The target is uL6, a protein of the large ribosomal subunit, from Chlorobium phaeobacteroides. Its site combines an exposed strand edge, a loop and a neighbouring helix, and the binder is a 126-residue nanobody.

Target sequence: MSRIGKMPIKLAEQAKIEIKDNVISVSGPKGNLEQRLVPEVTVDIADGQVAVTRIDDSKRSRAMHGLYRMLISNMLEGVTSGFSKKLLINGVGFRAEKKAEFLALTLGYSHMIYFKAPEEIAIECPDPTSIVVSGIDKALVGQVAAKIRSFRKPEPYRGKGIRYSDEFVRRKEGKTAGK

Starting nanobody: EVQLVESGGGLVQPGGSLRLSCAASGRTSSLNGMAWFRQAPGQEREFVAGINWKLGVILYADSVRGRFTNSRDNSKNTLYLQMNSLRAEDTAVYYCAASRAEGFRLLVKEEAMDYWGQGTLVTVSS

Modelled complex:
Amino acid sequence: MSRIGKMPIKLAEQAKIEIKDNVISVSGPKGNLEQRLVPEVTVDIADGQVAVTRIDDSKRSRAMHGLYRMLISNMLEGVTSGFSKKLLINGVGFRAEKKAEFLALTLGYSHMIYFKAPEEIAIECPDPTSIVVSGIDKALVGQVAAKIRSFRKPEPYRGKGIRYSDEFVRRKEGKTAGK
Amino acid sequence: EVQLVESGGGLVQPGGSLRLSCAASGRTSSLNGMAWFRQAPGQEREFVAGINWKLGVILYADSVRGRFTNSRDNSKNTLYLQMNSLRAEDTAVYYCAASRAEGFRLLVKEEAMDYWGQGTLVTVSS
Repeated sequence: MSRIGKMPIKLAEQAKIEIKDNVISVSGPKGNLEQRLVPEVTVDIADGQVAVTRIDDSKRSRAMHGLYRMLISNMLEGVTSGFSKKLLINGVGFRAEKKAEFLALTLGYSHMIYFKAPEEIAIECPDPTSIVVSGIDKALVGQVAAKIRSFRKPEPYRGKGIRYSDEFVRRKEGKTAGK
Repeated sequence: EVQLVESGGGLVQPGGSLRLSCAASGRTSSLNGMAWFRQAPGQEREFVAGINWKLGVILYADSVRGRFTNSRDNSKNTLYLQMNSLRAEDTAVYYCAASRAEGFRLLVKEEAMDYWGQGTLVTVSS
């Protein structure tokens, strides 16, 4: 396995990437992101591709190589296509609504919750039981979606609460044939 | 130690508005949230509204939803409650409280409040 044997990251035509003063700057139609490099990796841009190579085969250099390849790939995808997470709400009378800068949640408590996301994150409610969290920073999108889910995590049996749209909520009796 | 001082209470007609303020002073850096509670004569103290600024959430009791707005001035450590469309049942002593607790659901529980103000009276009467 070569030190640069992982496939190069293809650079979409609408994306730009620059390296200056040990900082990777990525820009595209949806915005701009930056990431500081570490000494263990080198980033080369040529022929519409981005190659991340490590300086040696040490354990740290291998870890940094994998991390930075993933970070750069996510930055490029973020500024071009963006990232999103969809959340679904189950429960009688449970609902979500976008009100100005807040996500307003009715989740069966004796109180409502109004949540304000970071400025870089967009929250939309296509219907009263769906929440879409989107942005160019994959990690931040994930963190915000997880925080919203944490306001009422899904119950094991009935699934009441907030779940990811691709999350399977295991039913306990599902293994014992509906007993 | 934290001291809380409420102000802004008074007499108002139904449908009117009032703005309550709660100034926090002392060692406020340990606080995670502040809330308003109220107690009408002969009633138990009940949660009204709260803010946990670490979690970025504002909570409202169902009884005040859409009529009251809770906000905080971080630079002055001051909690505000803008009360609109006031009704006779809003008549109560309003208390400011503060908590070092981290969970958002703890803001609605008076047992989780570490510090309390003296209260300010709001009377809604024609």

Numbering runs sequentially along each chain and follows no antibody scheme. The nanobody's CDR2 and adjoining framework pair with the target strand from M112 to K116, while CDR3 reaches target Y109, H111, I113 and the helix residue F151.

Every structure and effect on binding here is computed, not measured. Each variant changes the template, meaning the best nanobody so far, and is compared with it.

## Variant 1: V57A

V57, in CDR2, rests against target F151. If binding is the goal, is V57A a better or worse order than the template?

Prediction: Far worse. The model finds no convincing way to dock it. Alanine probably leaves too little side chain to cover the aromatic ring.

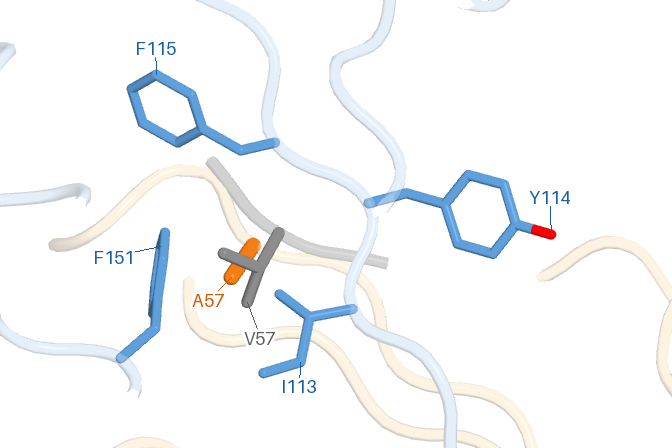
V57A near target I113 and F151, with the old side chain gray, the new one orange and target residues blue. Only one of the repeated predictions is pictured each time, with dashes for its possible hydrogen bonds; the text goes by what most predictions agree on, which may be fewer bonds.

## Variant 2: V57T

How does V57T, at that same contact with target F151, affect the favourability of binding?

Prediction: It falls sharply, again with no reliable binding geometry. Threonine has nearly valine's shape, so the likely problem is a hydroxyl where a methyl meets a nonpolar surface.

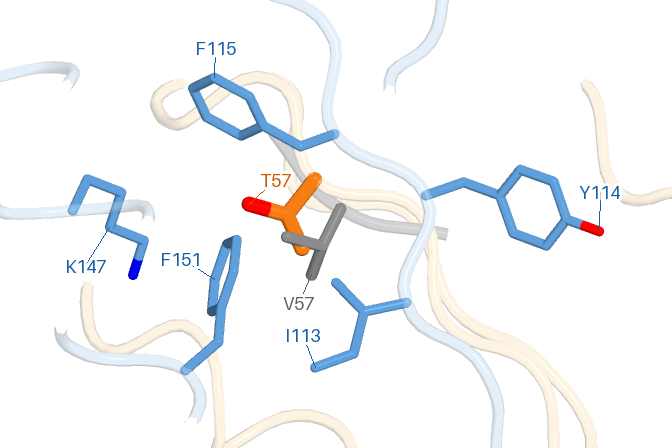
V57T with target I113, K147 and F151.

## Variant 3: L106N

L106, in CDR3, makes no lasting contact with the target. Is L106N an improvement?

Prediction: Yes, and it becomes the template. Asparagine makes no lasting contact either, so the interface offers no explanation.

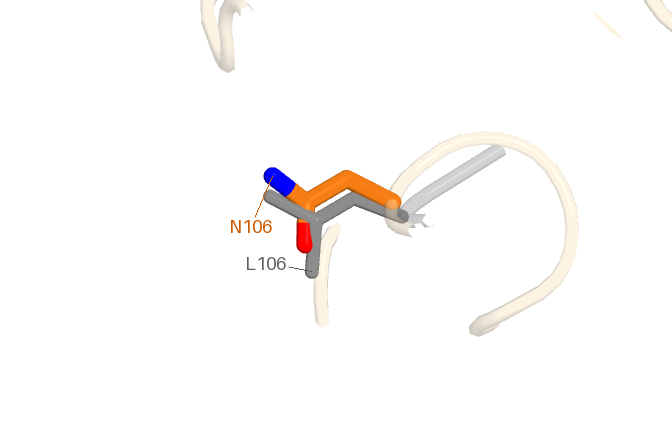
L106N, with no target residue near enough to show.

## Variant 4: R105T and V108P

In CDR3, R105 lies against target Y109 and hydrogen-bonds to it, while V108 touches target H111. Is R105T with V108P enhancing, neutral or detrimental?

Prediction: Strongly detrimental, leaving no trustworthy complex. Threonine lacks arginine's reach and proline restricts the backbone, so either could be responsible.

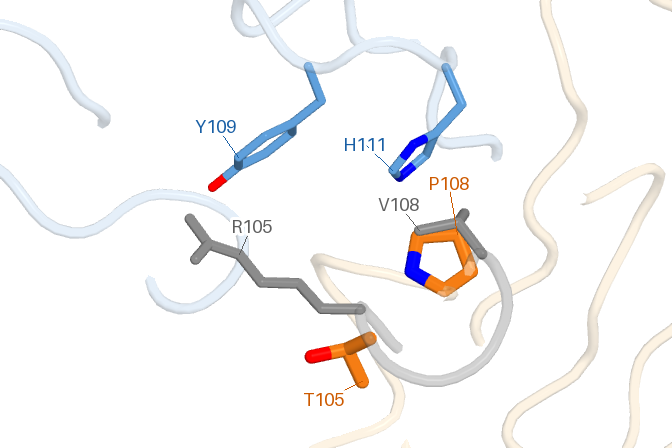
R105T and V108P beside target Y109 and H111.

## Variant 5: L55E and I58Y

In CDR2, L55 only grazes target F115 and K147. I58 leans on target F102 and makes a backbone hydrogen bond with target Y114. Does L55E with I58Y at least match the template?

Prediction: Yes, it surpasses it, and both changes carry forward. E55 forms a salt bridge with target K147, and Y58 keeps isoleucine's contacts. Binder R105 also gains hydrogen bonds to the backbone of target S150 and F151. Charge pairing and a broader aromatic surface may both help, but their shares are unknown.

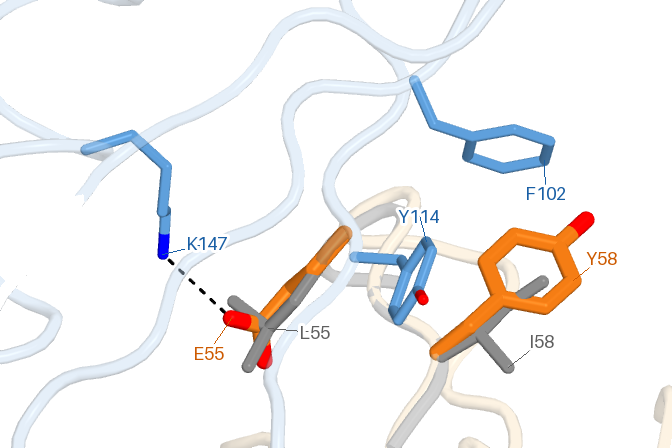
L55E and I58Y with target K147, F102 and Y114.

## Variant 6: N32S and L59V

N32, in CDR1, has no regular target partner, while L59, in CDR2, sits against target H111 and I113. Would ordering N32S with L59V get you a better or worse binder?

Prediction: Neither; it is about the same, and the template stays. S32 remains out of contact. V59 keeps target H111 but loses I113, while binder F104 picks up target Y109, perhaps an even trade.

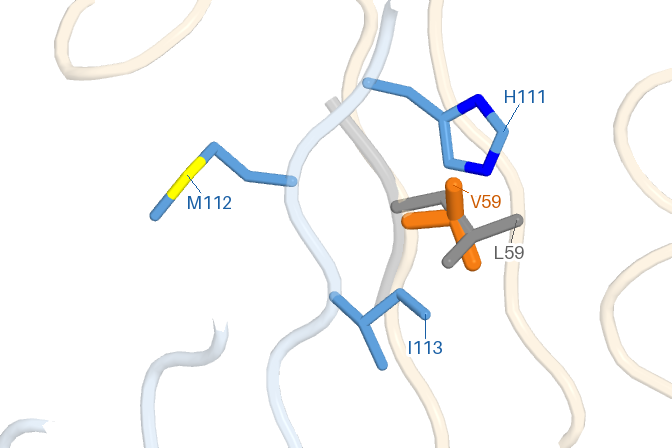
L59V beside target H111, M112 and I113.

## Variant 7: E55L and L59F

E55 pairs with target K147, and L59 touches target H111 and I113. What do E55L and L59F do to the favourability of binding?

Prediction: It drops steeply. L55 touches the lysine but cannot form a salt bridge, while F59 keeps leucine's partners. Binder F104 and R105 settle against target Y109, but R105 loses its bonds to the helix backbone and binder D62 slips off target S110. Both the lost charge and the added bulk are plausible causes.

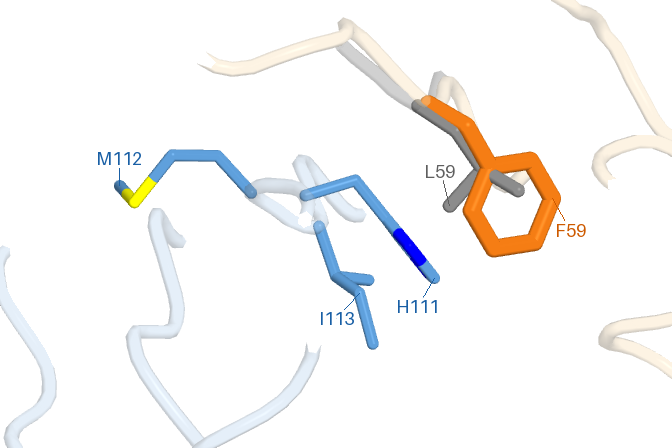
L59F beside target H111, M112 and I113.

## Variant 8: G103E

G103, in CDR3, has no consistent target contact. Does G103E improve binding?

Prediction: No, it is a regression. Glutamate finds no partner, and binder R105 loses its hydrogen bond to target Y109. Glycine may allow a loop shape that positions its neighbours.

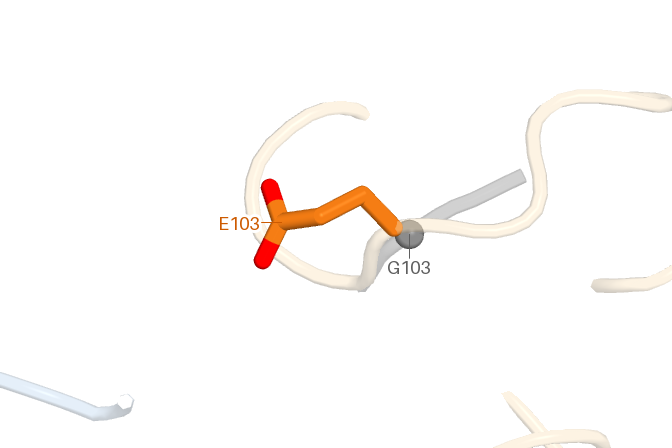
G103E, with no target residue close enough to draw.

## Variant 9: L59V and S99A

L59 contacts target H111 and I113, while S99, in CDR3, has no stable partner on the target. How should L59V with S99A be classified?

Prediction: Enhancing, and both changes join the template. V59 keeps only target H111, binder F104 gains target Y109, and binder R105 loses its bond to target S150. A99 stays out of contact. Since L59V was neutral alongside N32S, alanine may help indirectly, but neither change is tested alone.

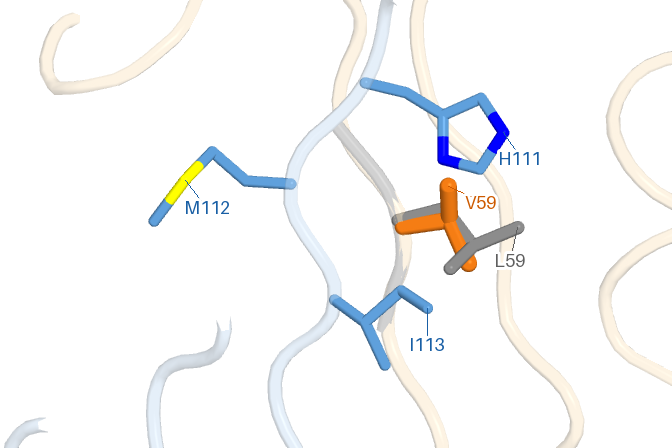
L59V with target H111, M112 and I113.

## Variant 10: V108I

V108 rests on target H111. Is V108I at least as good as the template?

Prediction: Yes, it roughly matches it, and the template keeps valine. Isoleucine makes the same contact, so its extra carbon seems to fit without adding anything.

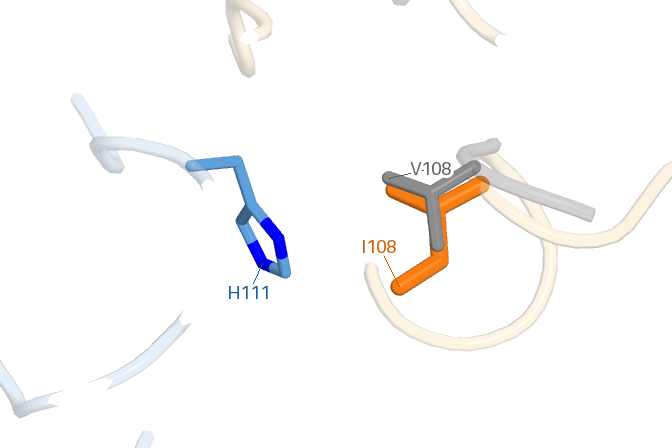
V108I against target H111.

## Variant 11: E55D

E55 lies along target K147 and forms a salt bridge with it. Would E55D be a better or worse binder to order?

Prediction: Worse. Aspartate keeps both interactions, so the list of contacts does not explain the drop. Its shorter side chain may meet the lysine at a less comfortable angle.

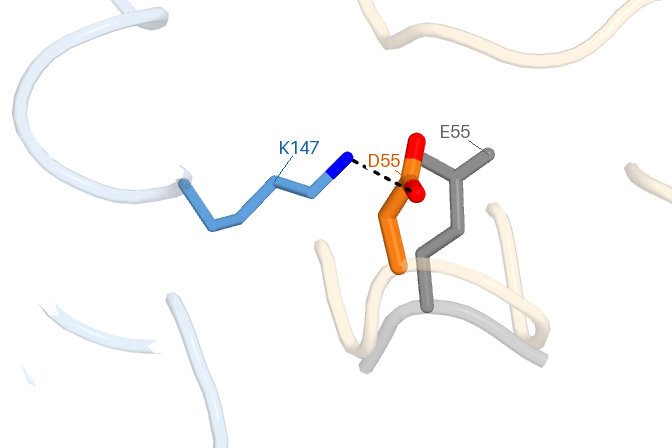
E55D beside target K147.

## Variant 12: V57A and F104Y

V57 touches target F151, while F104, in CDR3, nestles among target Y109, H111, I113 and F151. How does V57A with F104Y affect the favourability of binding?

Prediction: It goes down. This time A57 still reaches target F151. Y104 hydrogen-bonds to target H111 but loses Y109, keeping its other partners, and binder R105 regains target S150. Alanine's earlier result makes it a suspect, though tyrosine may contribute.

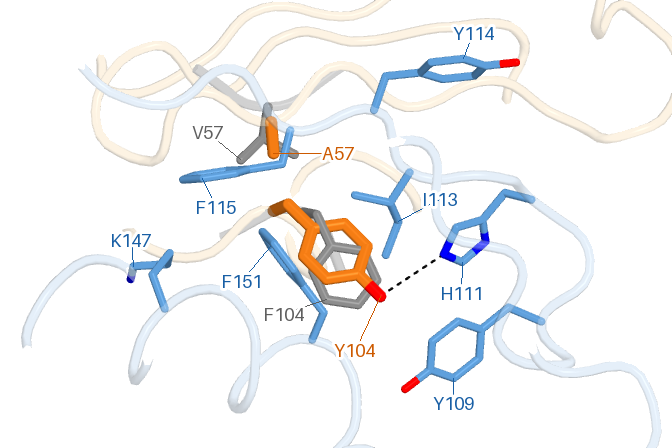
V57A and F104Y among target Y109, H111, I113 and F151.

## Variant 13: V59M and F104R

V59 touches target H111, and F104 fills the patch formed by target Y109, H111, I113 and F151. Is V59M with F104R an improvement?

Prediction: No, a regression. M59 keeps its histidine contact, but R104 holds on to nothing, and binder R105 loses its bonds to target Y109 and F151. A charged side chain probably suits this largely nonpolar patch poorly, although methionine's part is not separated out.

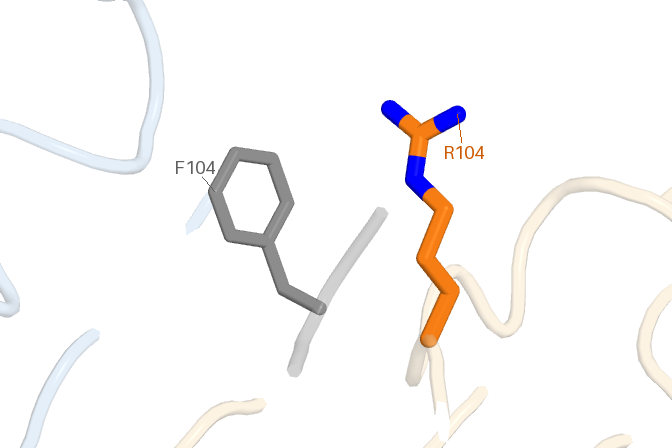
F104R, with the old binder overlaid on the new pose and no target residue near enough to show.

## Variant 14: G56M and Y58L

In CDR2, G56 and Y58 make backbone hydrogen bonds with target K116 and Y114 respectively, and Y58 also leans on target F102. Is G56M with Y58L enhancing, neutral or detrimental?

Prediction: Detrimental. Those contacts survive, M56 adds packing against target K116, and binder R105 regains target S150. However, binder F104 and R105 both let go of target Y109. Losing glycine's flexibility or tyrosine's ring may shift how the nanobody sits.

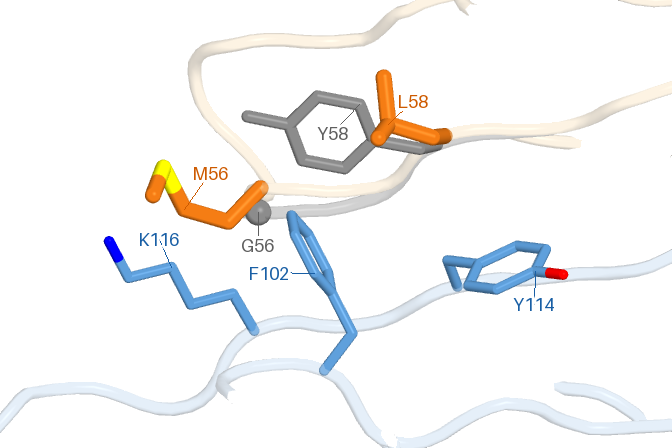
G56M and Y58L with target K116, F102 and Y114.

## Variant 15: G56I and V108T

G56 bonds to the backbone of target K116, and V108 touches target H111. Does G56I with V108T hold level with the template?

Prediction: No, it falls far short, with no dependable docked structure. Branched isoleucine may strain the backbone at 56, and threonine makes a nonpolar contact more polar. Either could matter.

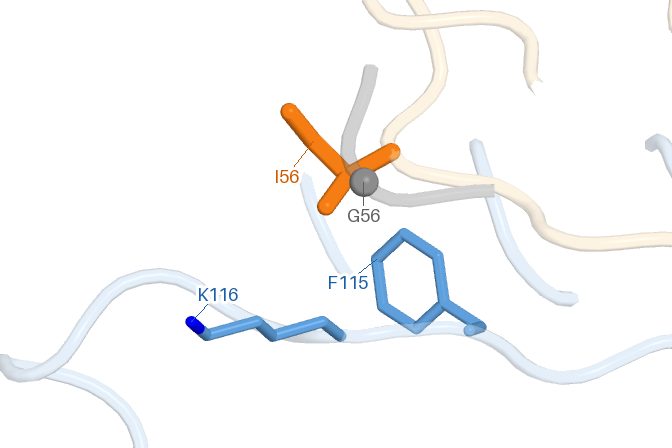
G56I near target F115 and K116.

## Variant 16: V108P

V108 sits against target H111. Is V108P on its own a better or worse choice to order?

Prediction: Far worse. Proline loses the contact, binder L107 takes over at target H111, and binder F104 comes away from target Y109 and I113. Proline seems to reshape CDR3, which could also account for variant 4.

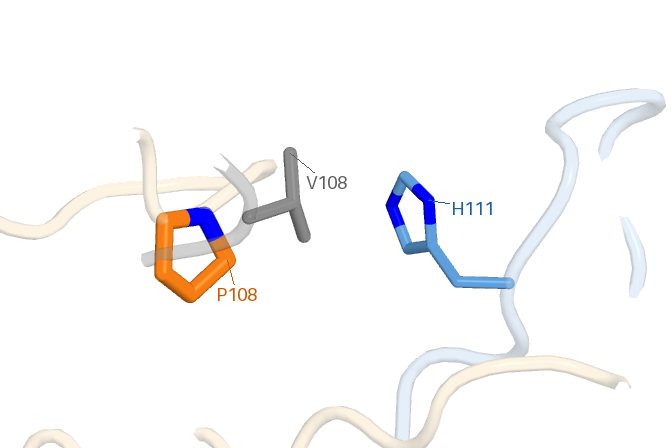
V108P beside target H111.

## Variant 17: E55K and V108I

E55 forms a salt bridge with target K147, and V108 contacts target H111. What happens to the favourability of binding with E55K and V108I?

Prediction: It plunges, and no credible complex emerges. V108I alone was neutral on this template, which points to E55K. The likely reason is repulsion between the new lysine and target K147.

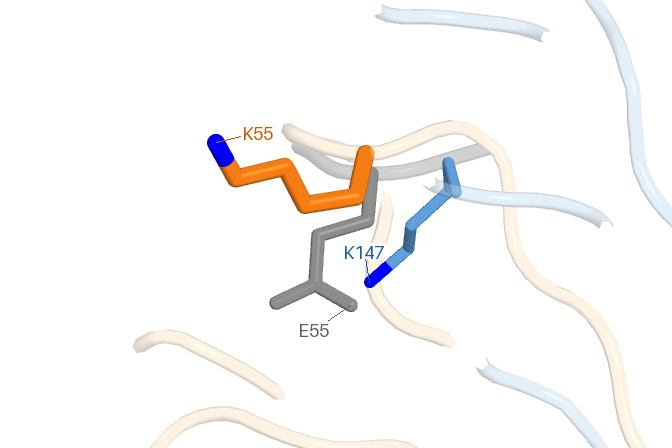
E55K beside target K147.

## What the target wants

The best design is variant 9, which carries L55E, I58Y, L59V, S99A and L106N. It is predicted to bind far better than the starting nanobody, with a confidently modelled interface.

Final nanobody: EVQLVESGGGLVQPGGSLRLSCAASGRTSSLNGMAWFRQAPGQEREFVAGINWKEGVYVYADSVRGRFTNSRDNSKNTLYLQMNSLRAEDTAVYYCAAARAEGFRNLVKEEAMDYWGQGTLVTVSS

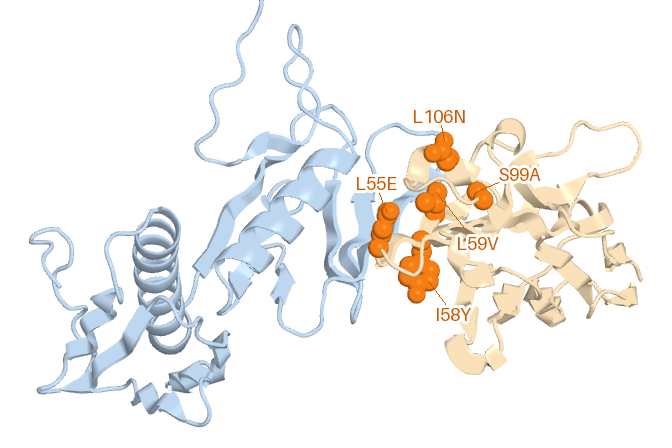
The final complex, with the target pale blue, the binder pale orange and side chains that differ from the start as orange spheres.

The predictions favour a binder that pairs with the target's strand edge, through backbone bonds from G56, Y58, Y60 and D62 to target K116, Y114, M112 and S110. Around that pairing, they favour glutamate at 55 for target K147, nonpolar valine at 57 for target F151, tyrosine at 58 over target F102, and compact valine at 59 against target H111.

In CDR3, the favoured arrangement has phenylalanine at 104 in the aromatic patch, arginine at 105 bonding to target Y109 and the F151 backbone, and valine or isoleucine at 108. N106 and A99 accompany predicted gains without lasting target contacts.

The predictions argue against a shorter acid or a positive charge at 55, alanine or threonine at 57, glutamate at 103 and proline at 108. Replacing G56 or F104 also looks risky, though that evidence comes only from paired changes.